# Shaping a nanobody against ribosomal protein bS6

Let's begin with a tryptophan. It sits on a strand of our target, the small ribosomal subunit protein bS6 from an unclassified Candidatus Pelagibacter, and shares that surface with a tyrosine and a phenylalanine from a loop.

Here is the target: MKLYEHTIITKPNLTKSQLEEVHNSLKSLIEKNSGKIIKIEEWGMLNFSQPIKKTKKGFYSHLKIECPGENILELEKNESINSSILRFLTVKVKKHDLESNYFTLKNPQEGLTNKTKDNETK

And here is our starting nanobody: QVQLQESGGGLVQAGGSLRLSCAASGSTISGFPVGWYRQAPGKQRELVAVILEDNTRYADSVKGRFTISRDNAKNTVYLQMDSLRPEDTAVYYCNAYDPLYTGERYWGQGTQVTVSS

Backbone model:
């Protein structure tokens, strides 16, 4: 099991049903092989600093994931052929940064954070 | 690659105000989540405020006293700190996260804020 942070951007004109279908399909791929989603942050409709596929805005979702690496390979293959997805990025991390909970700032130290200090900086 | 530099810290009396700046260079942080954190002596670092586009959130301990804002033309994020208290004494750091291109989190070096009673 490894830790990943995954950001996707979907087209701005998806219906709620279409967006939910995209999210559900991604969840299914991530949860294979005992994978789990630690946290989902929906950042909402945001403007791009530079256009992506000639689109100036999109709906951002950010996922903090624990799963085998093969789940990520299948996830990205699925996303690359999905016409509703404008862009995606996966980063392998040593620990999730739950302290920078950008849209749910209830308690910086609360939640599913790994409270154990990880002193590995680059 | 983004580099962040904080400024605006200093010594101020309780009830006073300071304005912190987090200036970014290397590339634009427009569209990036940016947060202000603080770490007091002997305590863990805590998130104080966050901004993404026009959305802002604050820790309960500073709500109503601190205001985060951004100026995309200057590639800078600000933290206006009013009604300062001795317990606000800390080193203040800014952090930006690039979710689109690199997946990197960028930290500044920090600026000291000291509030005397």
């Amino acid at each position: 099991m490894k830790l990943y942070e995954h950001t996707i951007i979907t087209k701005p004109n998806l219906t709620k049903s279409q967006l939910e279908e995209v999210h559900n399909s991604l969840k299914s791929l991530i949860e294979k092989n005992s994978g789990k989603i630690i946290k989902i942050e929906e950042w909402g409709m945001l403007n791009f600093s530079q256009p992506i596929k000639k689109t100036k805005k999109g709906f951002y979702s950010h996922l903090k994931i624990e799963c085998p690496g093969e789940n990520i390979l299948e996830l990205e293959k699925n996303e690359s052929i999905n016409s509703s997805i404008l862009r995606f990025l996966t980063v392998k991390v040593k620990k999730h940064d739950l302290e920078s909970n950008y849209f749910t700032l209830k308690n910086p130290q609360e939640g599913l954070t790994n409270k154990t200090k990880d002193n590995e900086t680059k | 690659q983004v580099q962040l530099q904080e400024s605006g810290g200093g010594l101020v009396q309780a009830g006073g105000s300071l304005r912190l700046s987090c200036a970014a260079s290397g590339s634009t942080i427009s569209g990036f989540p940016v947060g202000w954190y603080r770490q007091a002596p002997g305590k863990q670092r805590e998130l104080v405020a966050v901004i993404l586009e026009d959305n802002t959130r604050y820790a309960d301990s500073v709500k109503g006293r601190f205001t985060i804002s951004r100026d995309n033309a200057k590639n800078t994020v600000y933290l206006q700190m009013d009604s300062l208290r001795p317990e606000d004494t800390a080193v203040y750091y800014c952090n930006a996260y690039d979710p689109l291109y690199t997946g990197e989190r960028y930290w500044g070096q920090g600026t000291q804020v000291t509030v005397s009673s």

Numbering is sequential along each chain and follows no antibody scheme. Every structure and binding outcome here is a computed estimate, and none has been measured.

At the start, the binder's Pro33 in CDR1, Leu52 in CDR2, and Tyr97 and Pro99 in CDR3 gather around that tryptophan, target Trp43. In each trial, a script mutates the best design so far, which we call the parent.

## Trial 1: Leu52Ile

The Leu52Ile mutation seems to do little to predicted binding, so the parent stays. The leucine rests against target Trp43, Leu46 and Phe103. Isoleucine is similarly sized and hydrophobic, which may explain the tie, although the variant cannot be placed reliably.

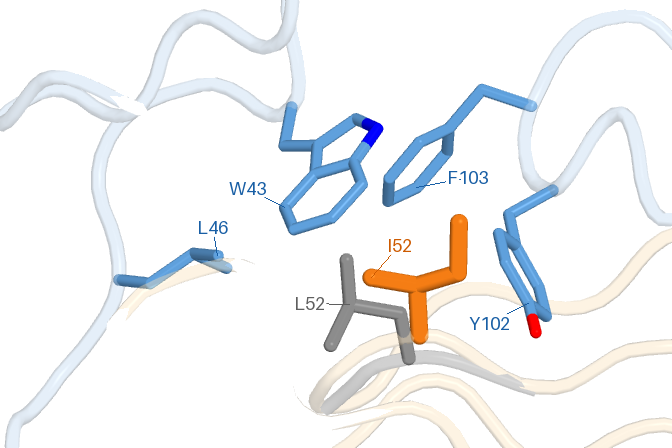
Leu52Ile is overlaid on the parent's pose, with the old side chain gray, the new one orange, and target Trp43, Leu46, Tyr102 and Phe103 blue. Throughout, dashed lines are the polar contacts of just the one model drawn; the discussion ignores those that don't recur across predictions.

## Trial 2: Pro33Ile + Tyr101Asn

Judged against the parent, the Pro33Ile + Tyr101Asn variant has a firmer predicted hold, and we carry both mutations forward. Ile33 keeps proline's contacts with target Trp43 and Tyr102 and also reaches Phe103. In CDR3, Asn101 hydrogen-bonds to target Arg87, where tyrosine only leaned.

The pose shifts too: binder Asn55 meets target Leu46, binder Arg57 meets target Phe103, and binder Leu47 leaves target Ser100. Either mutation could supply the gain.

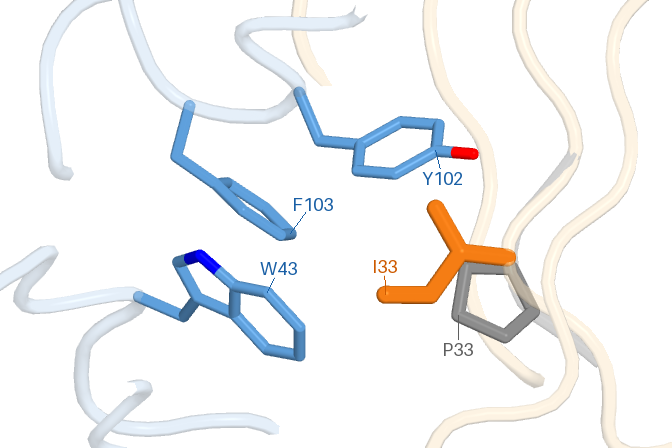
Pro33Ile appears by target Trp43, Tyr102 and Phe103, with the old binder overlaid on the new pose.

## Trial 3: Ile33Pro + Glu53Phe

Given Ile33Pro + Glu53Phe, the variant is expected to fall short of the parent in binding. It gives up the isoleucine facing the target's aromatic cluster and a CDR2 glutamate lying against target Phe48. The new pose is uncertain, and this trial alone cannot separate the mutations.

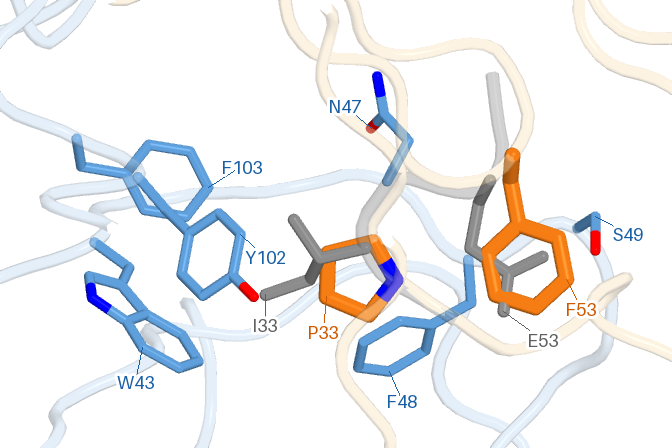
Ile33Pro + Glu53Phe is overlaid on the parent's pose near target Trp43, Phe48 and Phe103.

## Trial 4: Leu52Tyr + Tyr58Met + Tyr97Asn

Note that Leu52Tyr + Tyr58Met + Tyr97Asn is expected to weaken the complex greatly. In the parent, Leu52 touches target Leu46, Tyr58 grazes target Leu105, and Tyr97 nestles among target Trp43, His62 and Tyr102. Crowding at 52 or losing the ring at 97 could be costly, but we have no dependable pose to check.

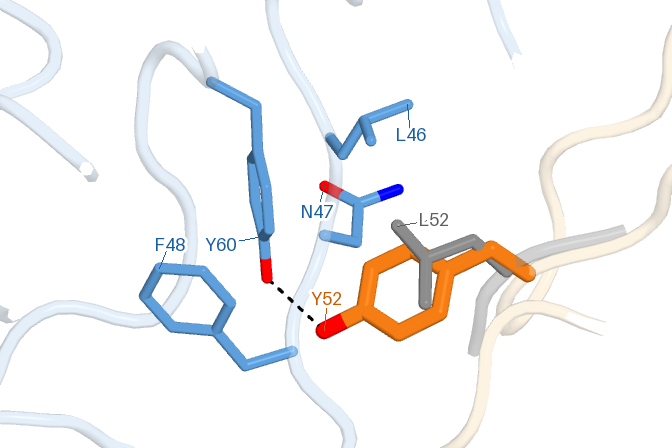
Leu52Tyr is shown with target Leu46, Asn47, Phe48 and Tyr60.

## Trial 5: Pro99Ala + Leu100Tyr + Asn101Leu

For Pro99Ala + Leu100Tyr + Asn101Leu, predicted affinity is compromised. The parent's Pro99 touches target Trp43 and Thr7, with a backbone hydrogen bond to the latter, while its Leu100 meets target Ile9, Tyr60 and Arg87. The new contacts are unresolved, but alanine may loosen CDR3, and leucine's side chain cannot replace asparagine's hydrogen bond.

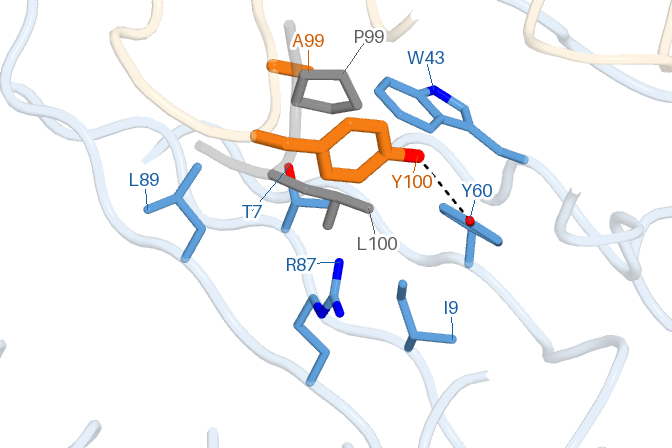
Pro99Ala + Leu100Tyr is shown with target Thr7, Ile9, Trp43, Tyr60 and Arg87.

## Trial 6: Tyr97Ser

Tyr97Ser seems to hurt predicted binding. No trustworthy pose emerges, but serine is probably too short to span target Trp43, His62 and Tyr102 as the ring does.

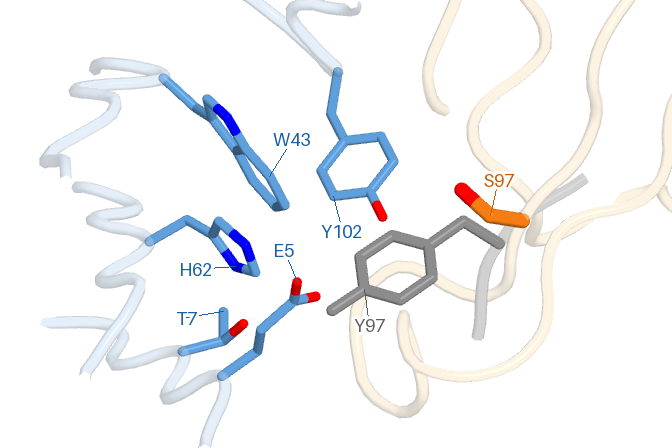
Tyr97Ser appears beside target Trp43, His62 and Tyr102.

## Trial 7: Tyr97Phe + Pro99Arg

Compared with the parent, Tyr97Phe + Pro99Arg has a far looser modelled hold. Phenylalanine keeps the ring but drops the hydroxyl, and a long, charged arginine replaces the compact proline beside target Thr7 and Trp43. The latter is the harsher change chemically, but the variant's placement is unclear and neither mutation is isolated.

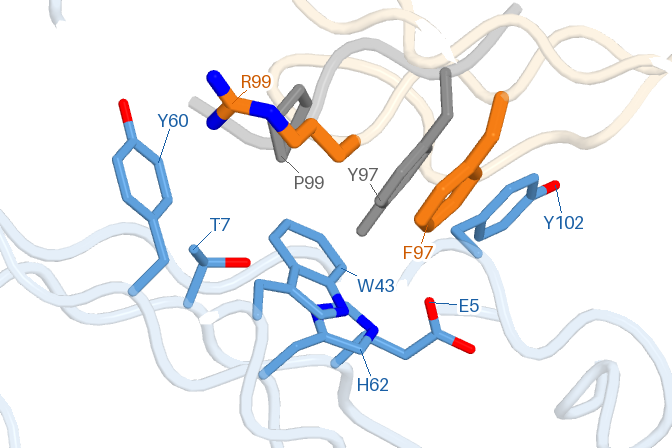
Tyr97Phe + Pro99Arg is drawn with target Thr7, Trp43, His62 and Tyr102.

## Trial 8: Thr102Leu + Arg105Asn

With Thr102Leu + Arg105Asn, we expect weaker binding than the parent's. In CDR3, Thr102 only brushes target Leu89 and Val91, whereas Arg105 forms salt bridges with target Glu5 and Asp97, despite the target's positive Lys64 nearby. Neutral asparagine cannot make those bridges, a plausible cost, though the new geometry is uncertain.

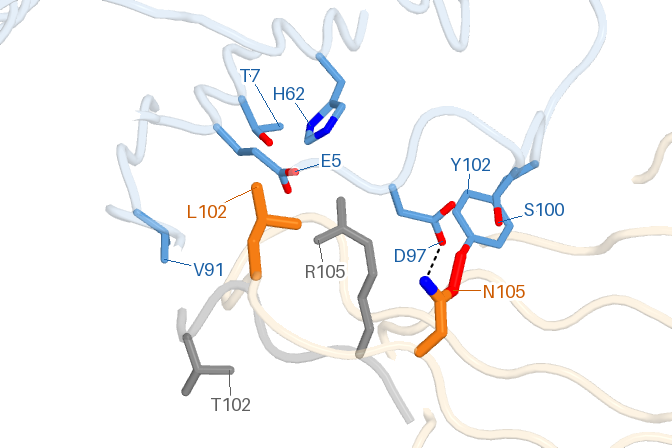
Thr102Leu + Arg105Asn is shown with target Glu5, Val91 and Asp97.

## Trial 9: Tyr97Asn

Tyr97Asn is expected to weaken the complex severely, so it could by itself account for trial 4. Like serine, asparagine yields no reliable pose and offers no ring to target Trp43, His62 and Tyr102. The contacts do not explain why it fares worse than serine.

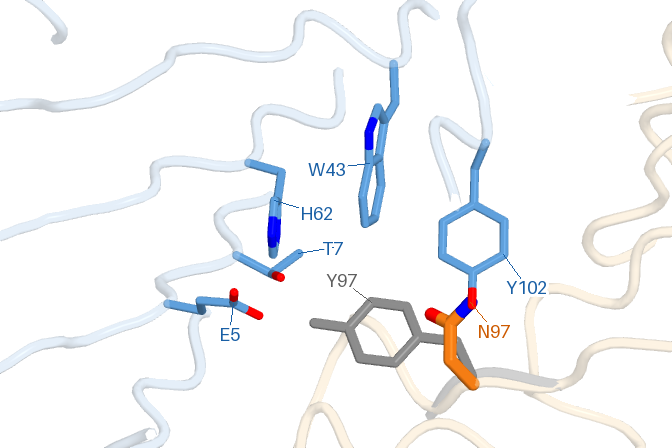
Tyr97Asn is overlaid on the parent's pose beside target Trp43, His62 and Tyr102.

## Trial 10: Ile33Glu + Glu53Tyr

Predicted affinity for Ile33Glu + Glu53Tyr is reduced. A charge at binder position 33 would probably sit poorly among target Trp43, Tyr102 and Phe103. Without a settled pose, we cannot say what the new tyrosine does near target Phe48.

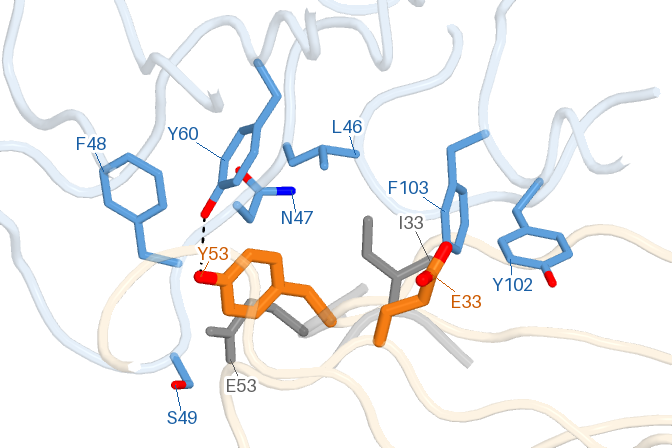
Ile33Glu + Glu53Tyr appears with target Phe48, Tyr102 and Phe103.

## Trial 11: Glu53Phe

Glu53Phe seems to help predicted binding, and this variant becomes the parent. Glutamate touched target Phe48; phenylalanine covers both Phe48 and Ser49, and binder Leu100 picks up target Thr7. An aromatic neighbour likely suits that loop better than a carboxylate does. The loser of trial 3 differs from this design only by proline at 33, so isoleucine is favored there.

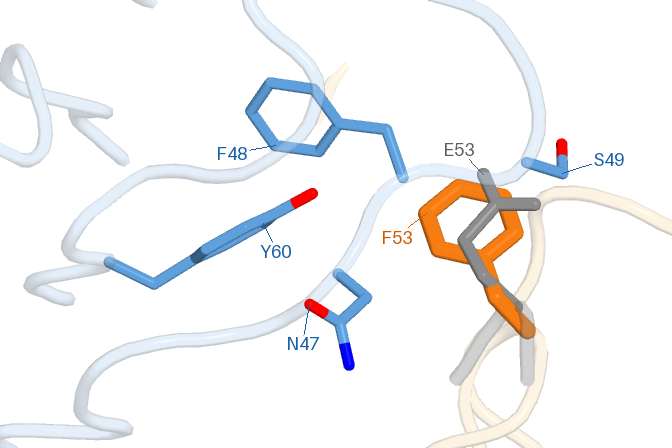
Glu53Phe is shown with target Asn47, Phe48, Ser49 and Tyr60.

## Trial 12: Phe53Leu + Arg57Thr + Tyr97Phe

Set against the parent, Phe53Leu + Arg57Thr + Tyr97Phe has a looser predicted grip. The pose shifts, and Leu53 meets target Leu46 and Tyr60 instead of Phe48 and Ser49. Thr57 trades arginine's packing against target Phe103 and Leu105 for a hydrogen bond to the backbone of target Tyr102. Phe97 merely skims target Glu5, Trp43 and His62. Any of these packing losses could contribute.

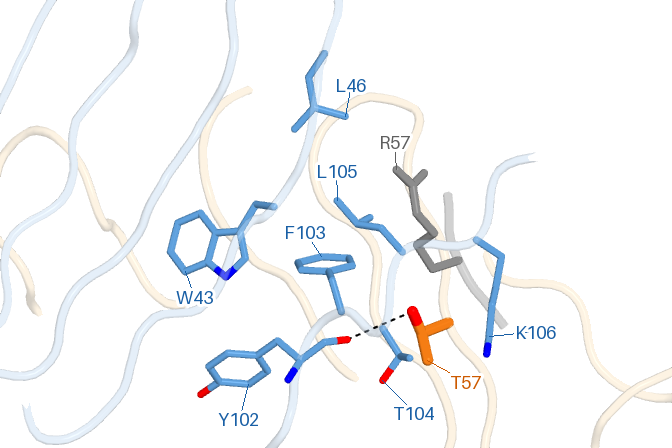
Arg57Thr is drawn with target Tyr102, Phe103 and Leu105.

## Trial 13: Asp54Thr + Thr56Arg + Ala59Leu

Given Asp54Thr + Thr56Arg + Ala59Leu, the variant is expected to far surpass the parent in binding, and we keep all three CDR2 mutations. Thr54 grazes target Asn47, where aspartate had no lasting contact, and position 56 has no steady partner before or after. Leu59 extends alanine's light touch on target Leu105 to Lys106 and Asn107.

In the framework, Leu47 gains target Phe103, and Asp60 settles against target Asn107 with a backbone hydrogen bond, while CDR3 loses some packing on target Thr7 and Tyr60. The benefit may be indirect, since the mutated residues' faint contacts hardly explain its size.

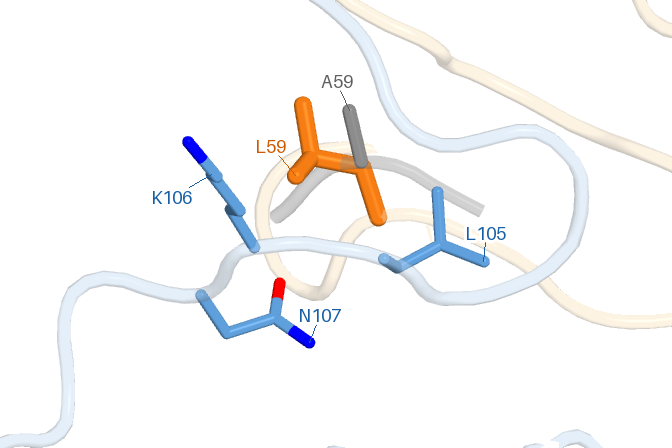
Ala59Leu appears beside target Leu105, Lys106 and Asn107.

## Trial 14: Ile33Ser + Ile51Leu + Arg105Phe

Note that Ile33Ser + Ile51Leu + Arg105Phe is expected to weaken the complex sharply. The parent's Ile33 lies against target Trp43 and Phe103, its Ile51 just reaches that phenylalanine, and its Arg105 pairs with target Asp97 while resting on Tyr102. The variant cannot be positioned with confidence, but losing both hydrophobic bulk and a salt bridge is a plausible cause.

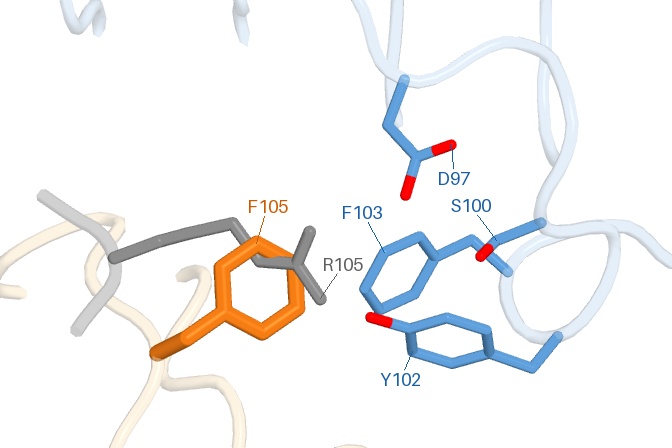
Arg105Phe is shown with target Asp97, Ser100, Tyr102 and Phe103.

## Trial 15: Ile33Leu + Leu100Trp

For Ile33Leu + Leu100Trp, predicted affinity is badly compromised. Leu33 keeps target Trp43 and Phe103 and adds Tyr102. Trp100 keeps target Ile9 and Arg87 and adds Thr7, Tyr60 and Leu89. Binder Tyr97 even gains hydrogen bonds to target Glu5 and His62.

However, binder Asp60, Pro99 and Asn101 lose their hydrogen bonds to target Asn107, Thr7 and Arg87, respectively. Perhaps the broader packing pushes those partners out of alignment.

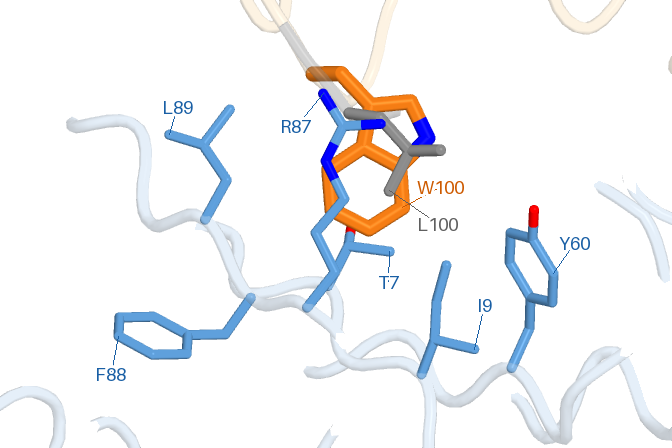
Leu100Trp is drawn with target Thr7, Ile9, Tyr60, Arg87, Phe88 and Leu89.

## Trial 16: Leu59Ala + Leu100Trp

Leu59Ala + Leu100Trp seems to hurt predicted binding greatly. Ala59 loses touch with target residues 105 to 107, and Trp100 exchanges target Ile9 and Arg87 for Thr7, Tyr60 and Leu89. Despite gains at target Tyr102 and Glu5, binder Leu47 leaves target Phe103, binder Phe53 leaves target Phe48, and the hydrogen bond to target Asn107 disappears again. The new tryptophan is a shared suspect with trial 15, though neither trial isolates it.

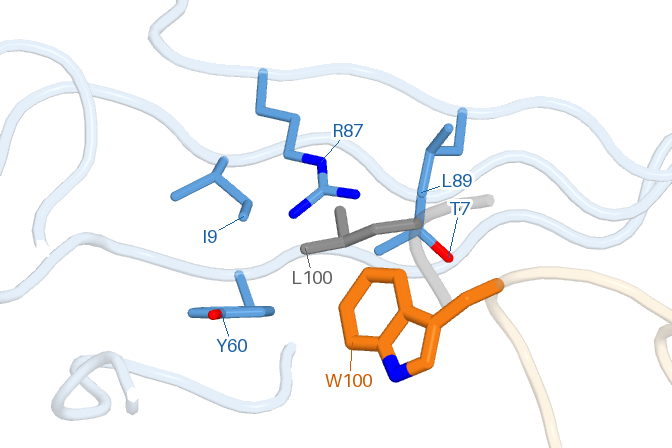
Leu100Trp appears among target Thr7, Ile9, Tyr60, Arg87 and Leu89.

## What this target wants

The best design comes from trial 13 and carries Pro33Ile + Glu53Phe + Asp54Thr + Thr56Arg + Ala59Leu + Tyr101Asn. It is predicted to bind far better than the start, with moderate confidence in its modelled interface.

Here is its sequence: QVQLQESGGGLVQAGGSLRLSCAASGSTISGFIVGWYRQAPGKQRELVAVILFTNRRYLDSVKGRFTISRDNAKNTVYLQMDSLRPEDTAVYYCNAYDPLNTGERYWGQGTQVTVSS

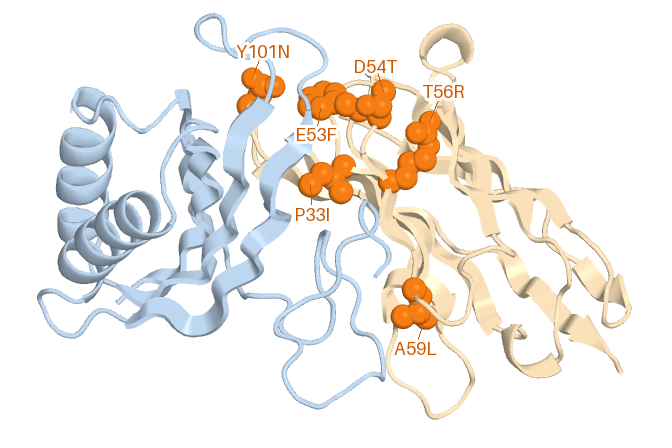
The final complex shows the target in pale blue, the binder in pale orange, and side chains that differ from the start as orange spheres.

The predictions favor covering the target's aromatic residues: binder Ile33 against target Trp43 and Phe103, binder Tyr97 among target Trp43, His62 and Tyr102, and binder Phe53 against target Phe48. These choices have the clearest support.

On the weaker evidence of combined mutations, they favor a CDR3 with compact Pro99, medium-sized Leu100, a hydrogen-bonding Asn101 for target Arg87, and a positive Arg105 for target Asp97. They also favor binder Thr54, Arg56 and Leu59 as a set.

They argue against small polar residues at binder position 97, proline at 33 and, more tentatively, polar residues at 33 or bulky aromatics at 100. Extra packing appears to be a poor bargain here when established hydrogen bonds are lost with it.